Minibinder design against a polymerase beta nucleotidyltransferase domain

The starting design was an 88-residue minibinder set against a polymerase beta nucleotidyltransferase domain-containing protein from Piscirickettsiaceae. All structures and effects on binding described here were predicted computationally, and none was measured in a laboratory.

Target sequence: MLQLNEQQRQQVINLVSSTLSEPHEIYAYGSRTKGQARTYSDLDLLVRAQQKLPIETLFKLKDAFEFSELPFRVDIQDWYAMDDGFKANIESSLIQIA

Starting binder: SDIDLLMEYLVERYGGGELELEVVLDAEDAGDEDAVVEIRIYHIERRRYISSYFLSREEYDELIRRYGVEPELDSENRYVYRIRVLMQ

The binder's first helix lay along the target's helical surface from Ile55 to Phe67. Its third strand ran past target Asp75 and Gln77, with binder Ser52 making backbone hydrogen bonds to target Lys62 and Gln77, and binder Phe54 reaching target Ala81, Met82 and Phe86. Each variant was built on, and compared with, the best design so far.

1. F54V + R82I. Binder Phe54 rested against target Ala81, Met82 and Phe86, while binder Arg82 had no lasting contact. Predicted affinity decreased. The binder shifted, and Val54 reached only target Gln77 and Met82, suggesting that valine was too small to cover this largely hydrophobic patch.

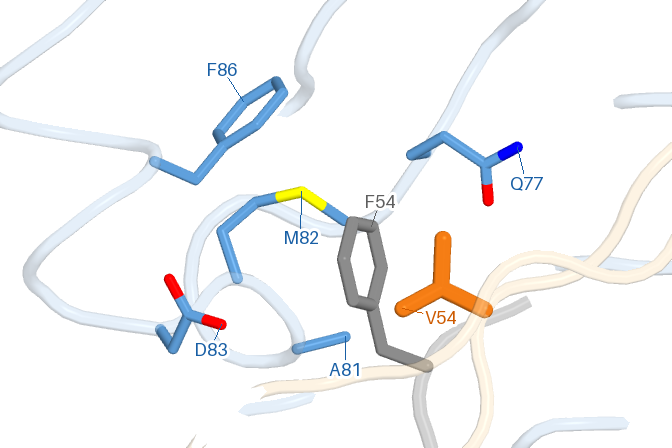
F54V beside target Gln77, Ala81, Met82 and Phe86, with the old side chain gray, the new one orange and target residues blue. Here and below, any dashes link polar atoms that lie close in one sampled model; only those that persist from model to model count as bonds in the text.

2. D2A + L5I + Y42N. Binder Asp2 touched target Ile55, Leu5 lay against target Ile55, Glu56 and Phe59, and Tyr42 met target Arg38. The calculation strongly disfavored the variant. Ala2 only grazed the target, Ile5 lost target Glu56, and Asn42 left the interface. Thinner packing at several sites probably added up.

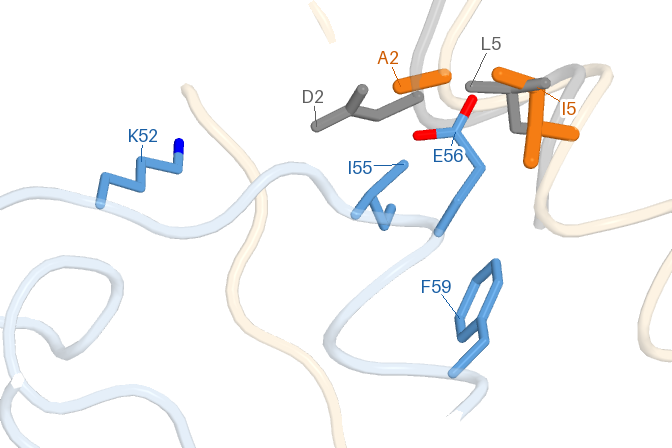
L5I and D2A near target Ile55, Glu56 and Phe59.

3. V36A + Y42F + F54W. Binder Val36 touched target Asp83, Tyr42 met target Arg38, and Phe54 covered the patch around target Met82. Predicted affinity was essentially unchanged, and the starting design was kept. Trp54 additionally reached target Gln77 and Asp83, Ala36 made a backbone hydrogen bond to that aspartate, and Phe42 moved to target Tyr40. The added contacts brought no evident net benefit.

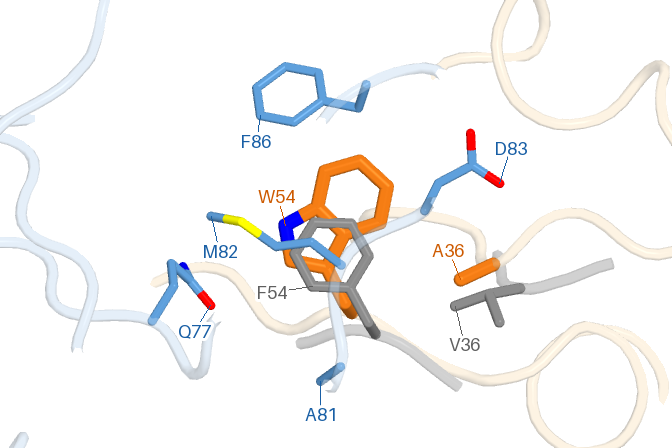
F54W and V36A with target Gln77, Met82, Asp83 and Phe86.

4. S51D + Y53V + R78L. Binder Ser51 hydrogen-bonded to target Lys62 and Asp75, Tyr53 lay across target Leu58, Phe59 and Lys62, and Arg78 brushed target Lys34. The substitutions were predicted to destabilize the complex greatly. Asp51 formed a salt bridge with target Lys62 but sat near the like-charged target Asp75. Val53 made little contact, Leu78 made none consistently, and the binder shifted. Losing the broad ring at position 53 was a plausible cause.

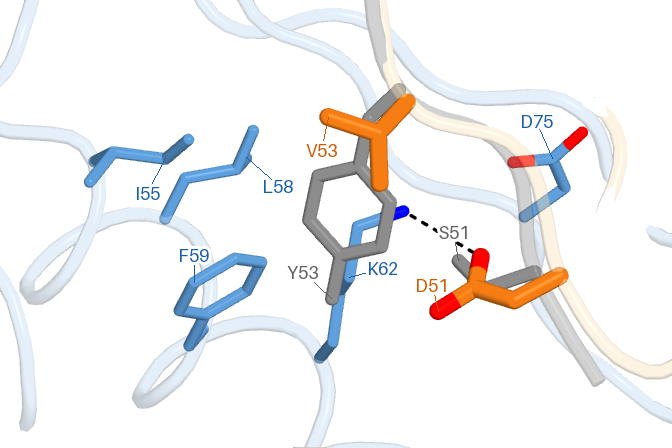
S51D and Y53V with target Leu58, Phe59, Lys62 and Asp75.

5. V36T + F54D. Binder Val36 and Phe54 sat against target Asp83 and the neighboring Met82 patch, respectively. Predicted affinity fell sharply, and no reliable binding arrangement emerged. A carboxylate at position 54 would be expected to suit neither the nonpolar patch nor the nearby target aspartate.

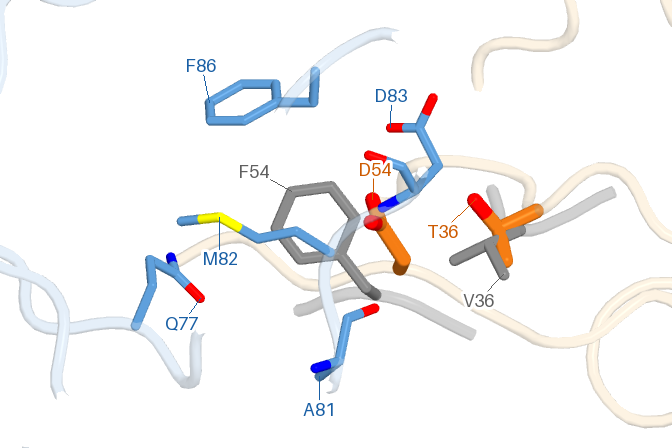
F54D and V36T, overlaid on the earlier design's pose, near target Met82, Asp83 and Phe86.

6. R13F + E76R. Binder Arg13 formed a salt bridge with target Asp63 and touched target Phe67, whereas binder Glu76 had no regular partner. This pair was heavily disfavored by the calculation. Phe13 touched target Asp63 without pairing its charge, and Arg76 skimmed target Lys34 and Gly35. Either an aromatic ring beside an acid or a new positive charge near a lysine could have contributed.

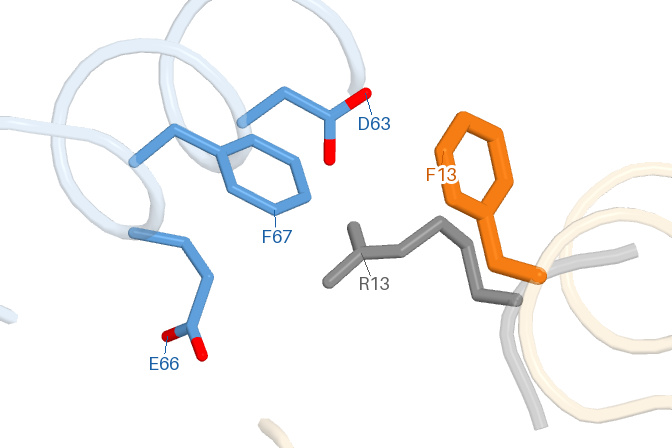
R13F beside target Asp63, Glu66 and Phe67.

7. Y9M + R13Y + E22K. Binder Tyr9 lay on target Phe59 and hydrogen-bonded to target Asp63, the salt-bridge partner of Arg13, while Glu22 grazed target Arg38. A large decrease in predicted affinity followed. In a shifted pose, Met9 met target Glu56 and Phe59, Tyr13 met target Phe59 and Asp63, and Lys22 had no stable contact. Stripping the aspartate of both polar partners was probably costly.

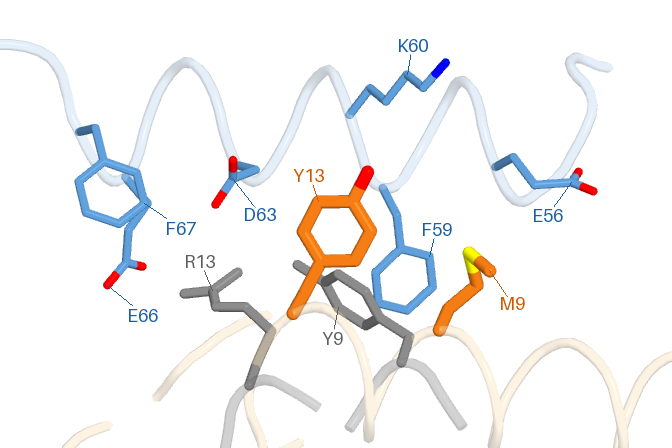
Y9M and R13Y with target Glu56, Phe59 and Asp63.

8. L5N + V36L. Binder Leu5 packed against target Ile55, Glu56 and Phe59, and Val36 against target Asp83. The variant was strongly disfavored, and the calculation found no dependable pose. Polar asparagine was likely a poor match for the target's isoleucine and phenylalanine, although the bulkier Leu36 may also have interfered.

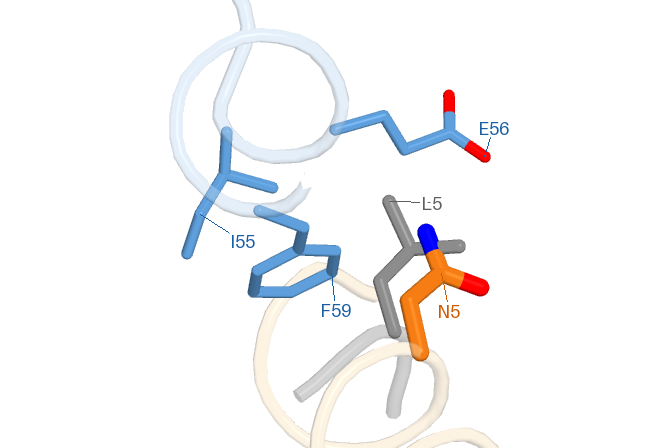
L5N, overlaid on the earlier design's pose, near target Ile55, Glu56 and Phe59.

9. R40N + S51E. Binder Arg40 lightly touched target Lys34 and Gln36, and Ser51 bridged target Lys62 and Asp75. The complex was predicted to be much less stable. Asn40 only grazed target Ala37, and Glu51 made no salt bridge with target Lys62. Binder Ser52 also lost a hydrogen bond to target Gln77. Glutamate may have been too long for the space beside the strand.

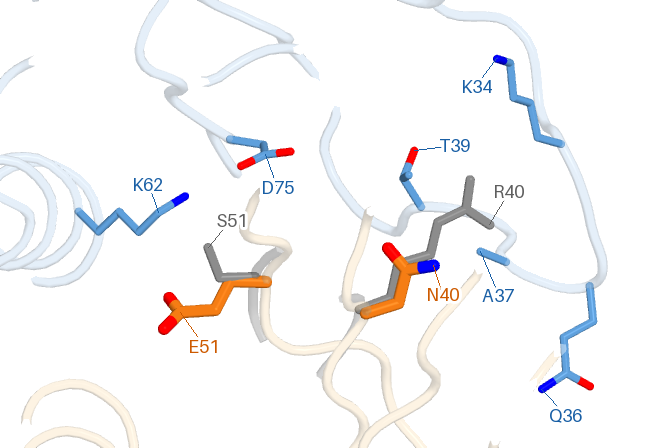
S51E and R40N with target Gln36, Ala37, Lys62 and Asp75.

10. E20M + F54W + R78F. Binder Glu20 paired with target Arg38, Phe54 occupied the target's Met82 patch, and Arg78 brushed target Lys34. The calculation showed no clear preference, so nothing was carried forward. Trp54 extended to target Asp83 and Phe78 settled against target Gly35 and Gln36, but Met20 gave up the salt bridge. Gains and losses may have cancelled.

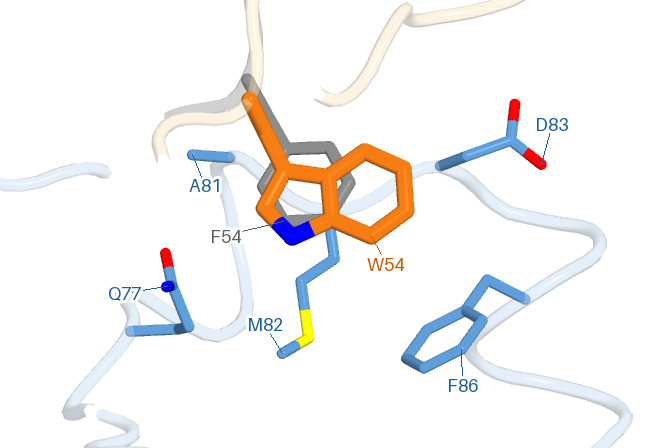
F54W with target Ala81, Met82, Asp83 and Phe86.

11. V23A + F54W. Binder Val23 had no persistent target contact, and Phe54 lay on target Ala81, Met82 and Phe86. Predicted affinity increased, and this variant became the best design so far. Trp54 kept those partners and added target Asp83, while Ala23 stayed out of the interface. The larger ring plausibly helped, but F54W had brought no net gain in variants 3 and 10, so an indirect contribution from V23A remained possible.

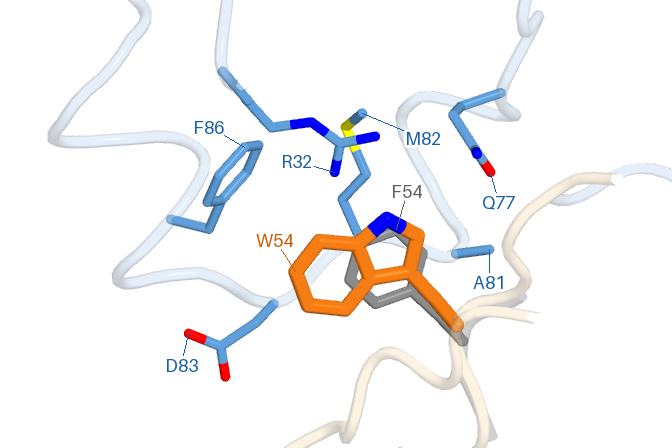
F54W among target Gln77, Ala81, Met82, Asp83 and Phe86.

12. Y9R + E38D. Binder Tyr9 contacted target Phe59 and Asp63, and binder Glu38 now formed a salt bridge with target Arg32. The pair was predicted to destabilize the complex severely, leaving no credible pose. Arginine may have failed to replace the ring's packing, and the shorter aspartate may have fallen short of its partner.

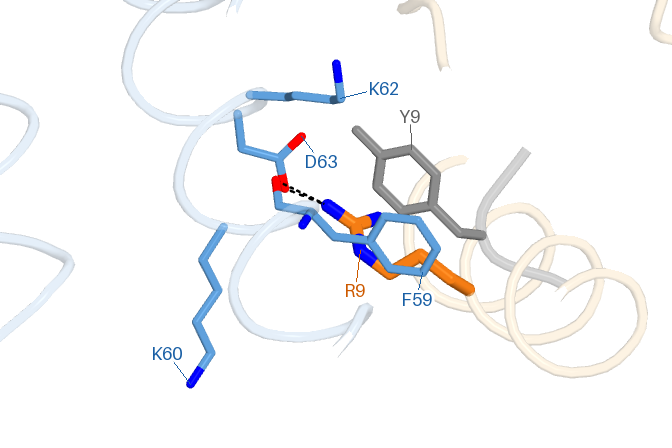
Y9R near target Phe59, Lys62 and Asp63.

13. R13Y + Y49T. Binder Arg13 paired with target Asp63, while Tyr49 lay against target Tyr40 and Ser41 and hydrogen-bonded to target Asp75 and, through the backbone, Arg73. Predicted affinity dropped steeply. Tyr13 touched target Asp63 without a salt bridge, and Thr49 kept only slight contact with target Arg73. The binder moved, and Tyr9 lost its hold on target Asp63. Weakening helix and strand together probably explained the drop.

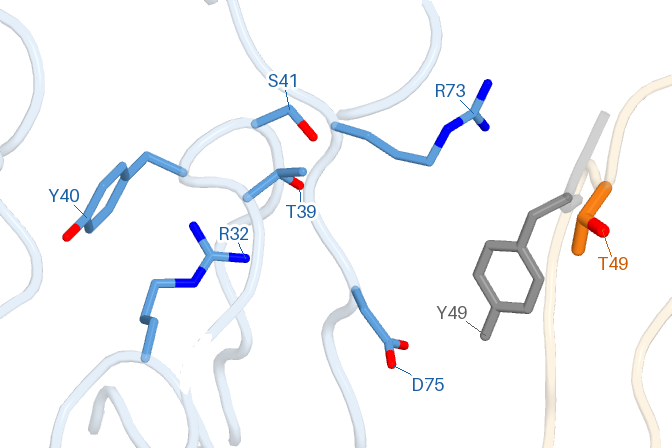
Y49T with target Tyr40, Ser41, Arg73 and Asp75.

14. R13L + A35F. Binder Arg13 contacted target Asp63 and Phe67, and Ala35 was just within reach of target Asp83. Predicted affinity held about level, and neither substitution was retained. Leu13 hardly met the target, while Phe35 packed against target Asp83. Either the salt bridge was dispensable or the new ring compensated for it.

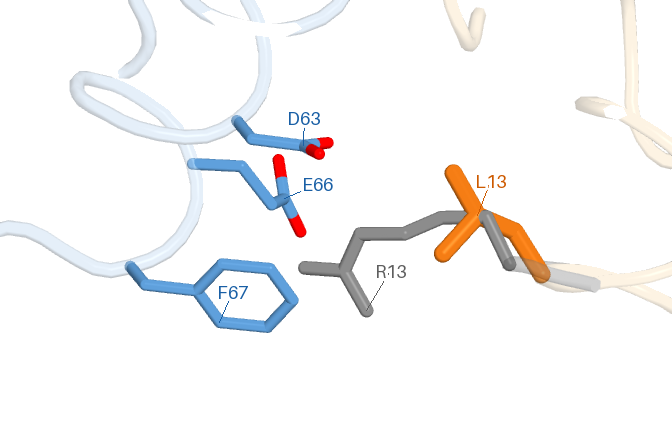
R13L beside target Asp63, Glu66 and Phe67.

15. R48N + W54S. Binder Arg48 paired with target Glu66 while lying near the like-charged target Arg73, and Trp54 covered the target's Met82 patch. The calculation disfavored this variant by a wide margin. Asn48 lost the salt bridge, and Ser54 touched only target Ala81. Uncovering the nonpolar patch likely mattered, consistent with the valine variant.

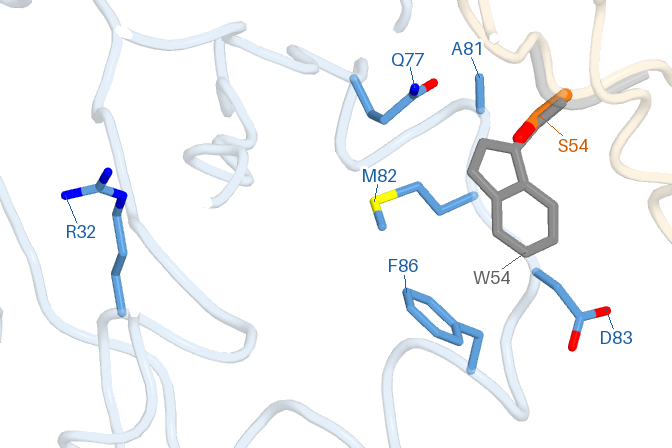
W54S with target Ala81, Met82, Asp83 and Phe86.

16. R13K + V36A + S51D. Binder Arg13 contacted target Asp63 and Phe67, Val36 touched target Asp83 and made a backbone hydrogen bond to it, and Ser51 bridged target Lys62 and Asp75. The substitutions were predicted to stabilize the complex, and all three entered the best design so far. Lys13 paired with both target Asp63 and Glu66, Ala36 preserved the loop's contacts, and Asp51 paired with target Lys62 despite the nearby Asp75. As the binder shifted, Ser52 gained a backbone hydrogen bond to target Tyr40. Better charge pairing was a likely reason, though no substitution was isolated. The contrast with variant 4 suggested that S51D depended on its surroundings, perhaps on keeping binder Tyr53.

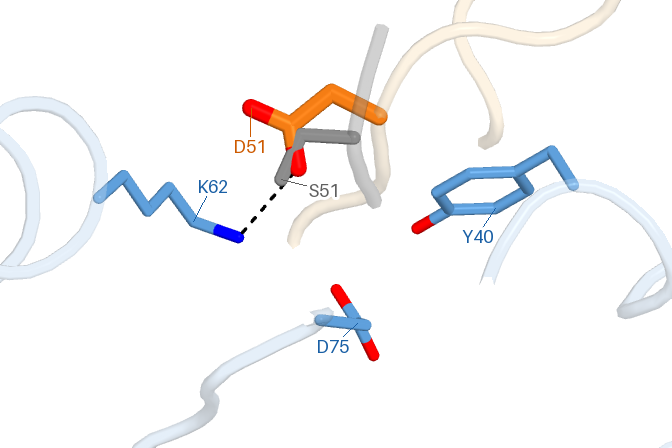
S51D with target Tyr40, Lys62 and Asp75.

17. L5V + I50T. Binder Leu5 now touched target Ile55 and Glu56, and Ile50 grazed target Tyr40. There was a large decrease in predicted affinity. Both replacements kept the same partners, so their contacts did not explain the result. Valine's weaker helix propensity may have contributed, as may binder Glu38 approaching the like-charged target Asp75.

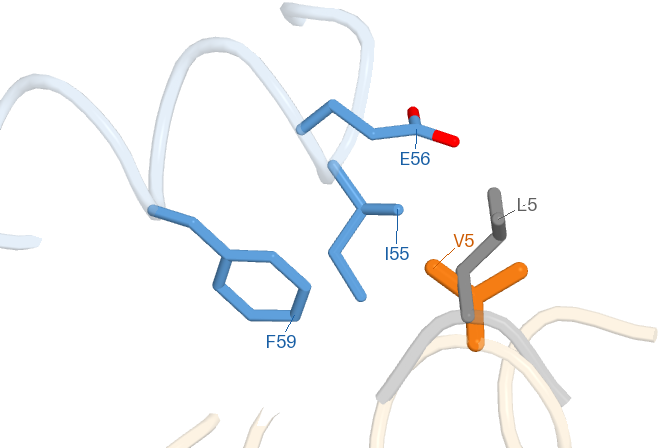
L5V near target Ile55, Glu56 and Phe59.

18. E8R + R40F. Binder Glu8 had no regular target contact, and binder Arg40 hydrogen-bonded to the backbone of target Ala37. The calculation was indifferent to the pair, which was not adopted. Arg8 remained free, while Phe40 lay against target Arg38 and Tyr40, apparently trading a hydrogen bond for packing of similar value.

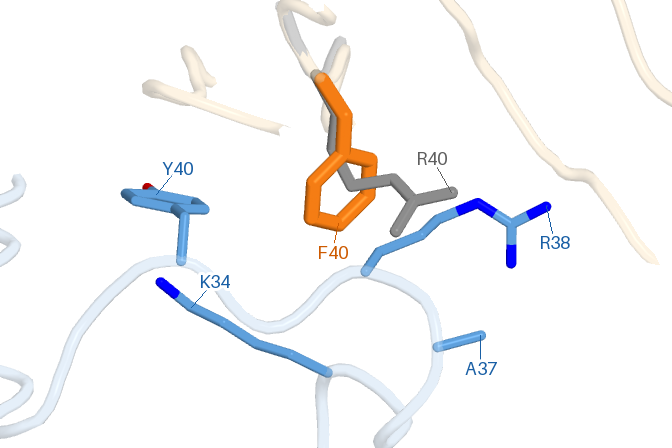
R40F with target Ala37, Arg38 and Tyr40.

19. Y49M + W54H. Binder Tyr49 rested on target Tyr40, and Trp54 spanned target Gln77, Ala81, Met82, Asp83 and Phe86. The complex was predicted to be greatly destabilized. Met49 merely brushed target Arg73, His54 lost target Asp83 and Phe86, and binder Ser52 lost its backbone bond to target Tyr40. Reduced aromatic coverage at both sites was the likely cause.

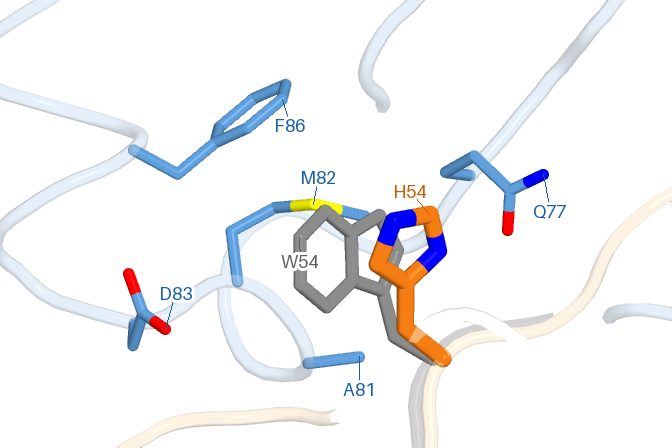
W54H with target Gln77, Met82, Asp83 and Phe86.

Variant 16 was the best design overall, carrying R13K + V23A + V36A + S51D + F54W. It had higher predicted affinity than the starting design and a confidently modelled interface.

Final binder: SDIDLLMEYLVEKYGGGELELEAVLDAEDAGDEDAAVEIRIYHIERRRYIDSYWLSREEYDELIRRYGVEPELDSENRYVYRIRVLMQ

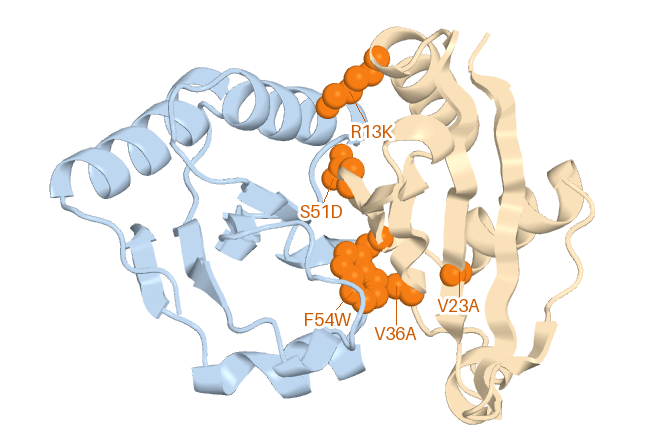
The whole final complex, with the target pale blue, the binder pale orange and side chains that differ from the start as orange spheres.

Because substitutions always came in groups, the preferences at single positions remained inferences. The predictions favored a large aromatic side chain at binder position 54, tryptophan or phenylalanine, over the target's Ala81, Met82 and Phe86. They also favored keeping binder Tyr49 against target Tyr40 and binder Tyr53 against target Phe59 and Lys62, with Ser52 hydrogen-bonding between them. On the helix, they favored Leu5 against target Ile55, and Tyr9, whose ring covered target Phe59 while its hydroxyl reached Asp63.

Around this packing, the favored design placed lysine at binder position 13 toward target Asp63 and Glu66, aspartate at 51 toward target Lys62, and a small alanine at 36 beside target Asp83. The predictions argued against smaller or more polar side chains at 54, nonaromatic ones at 9, 49 and 53, replacement of Leu5, aromatic rings at 13, and glutamate at 51.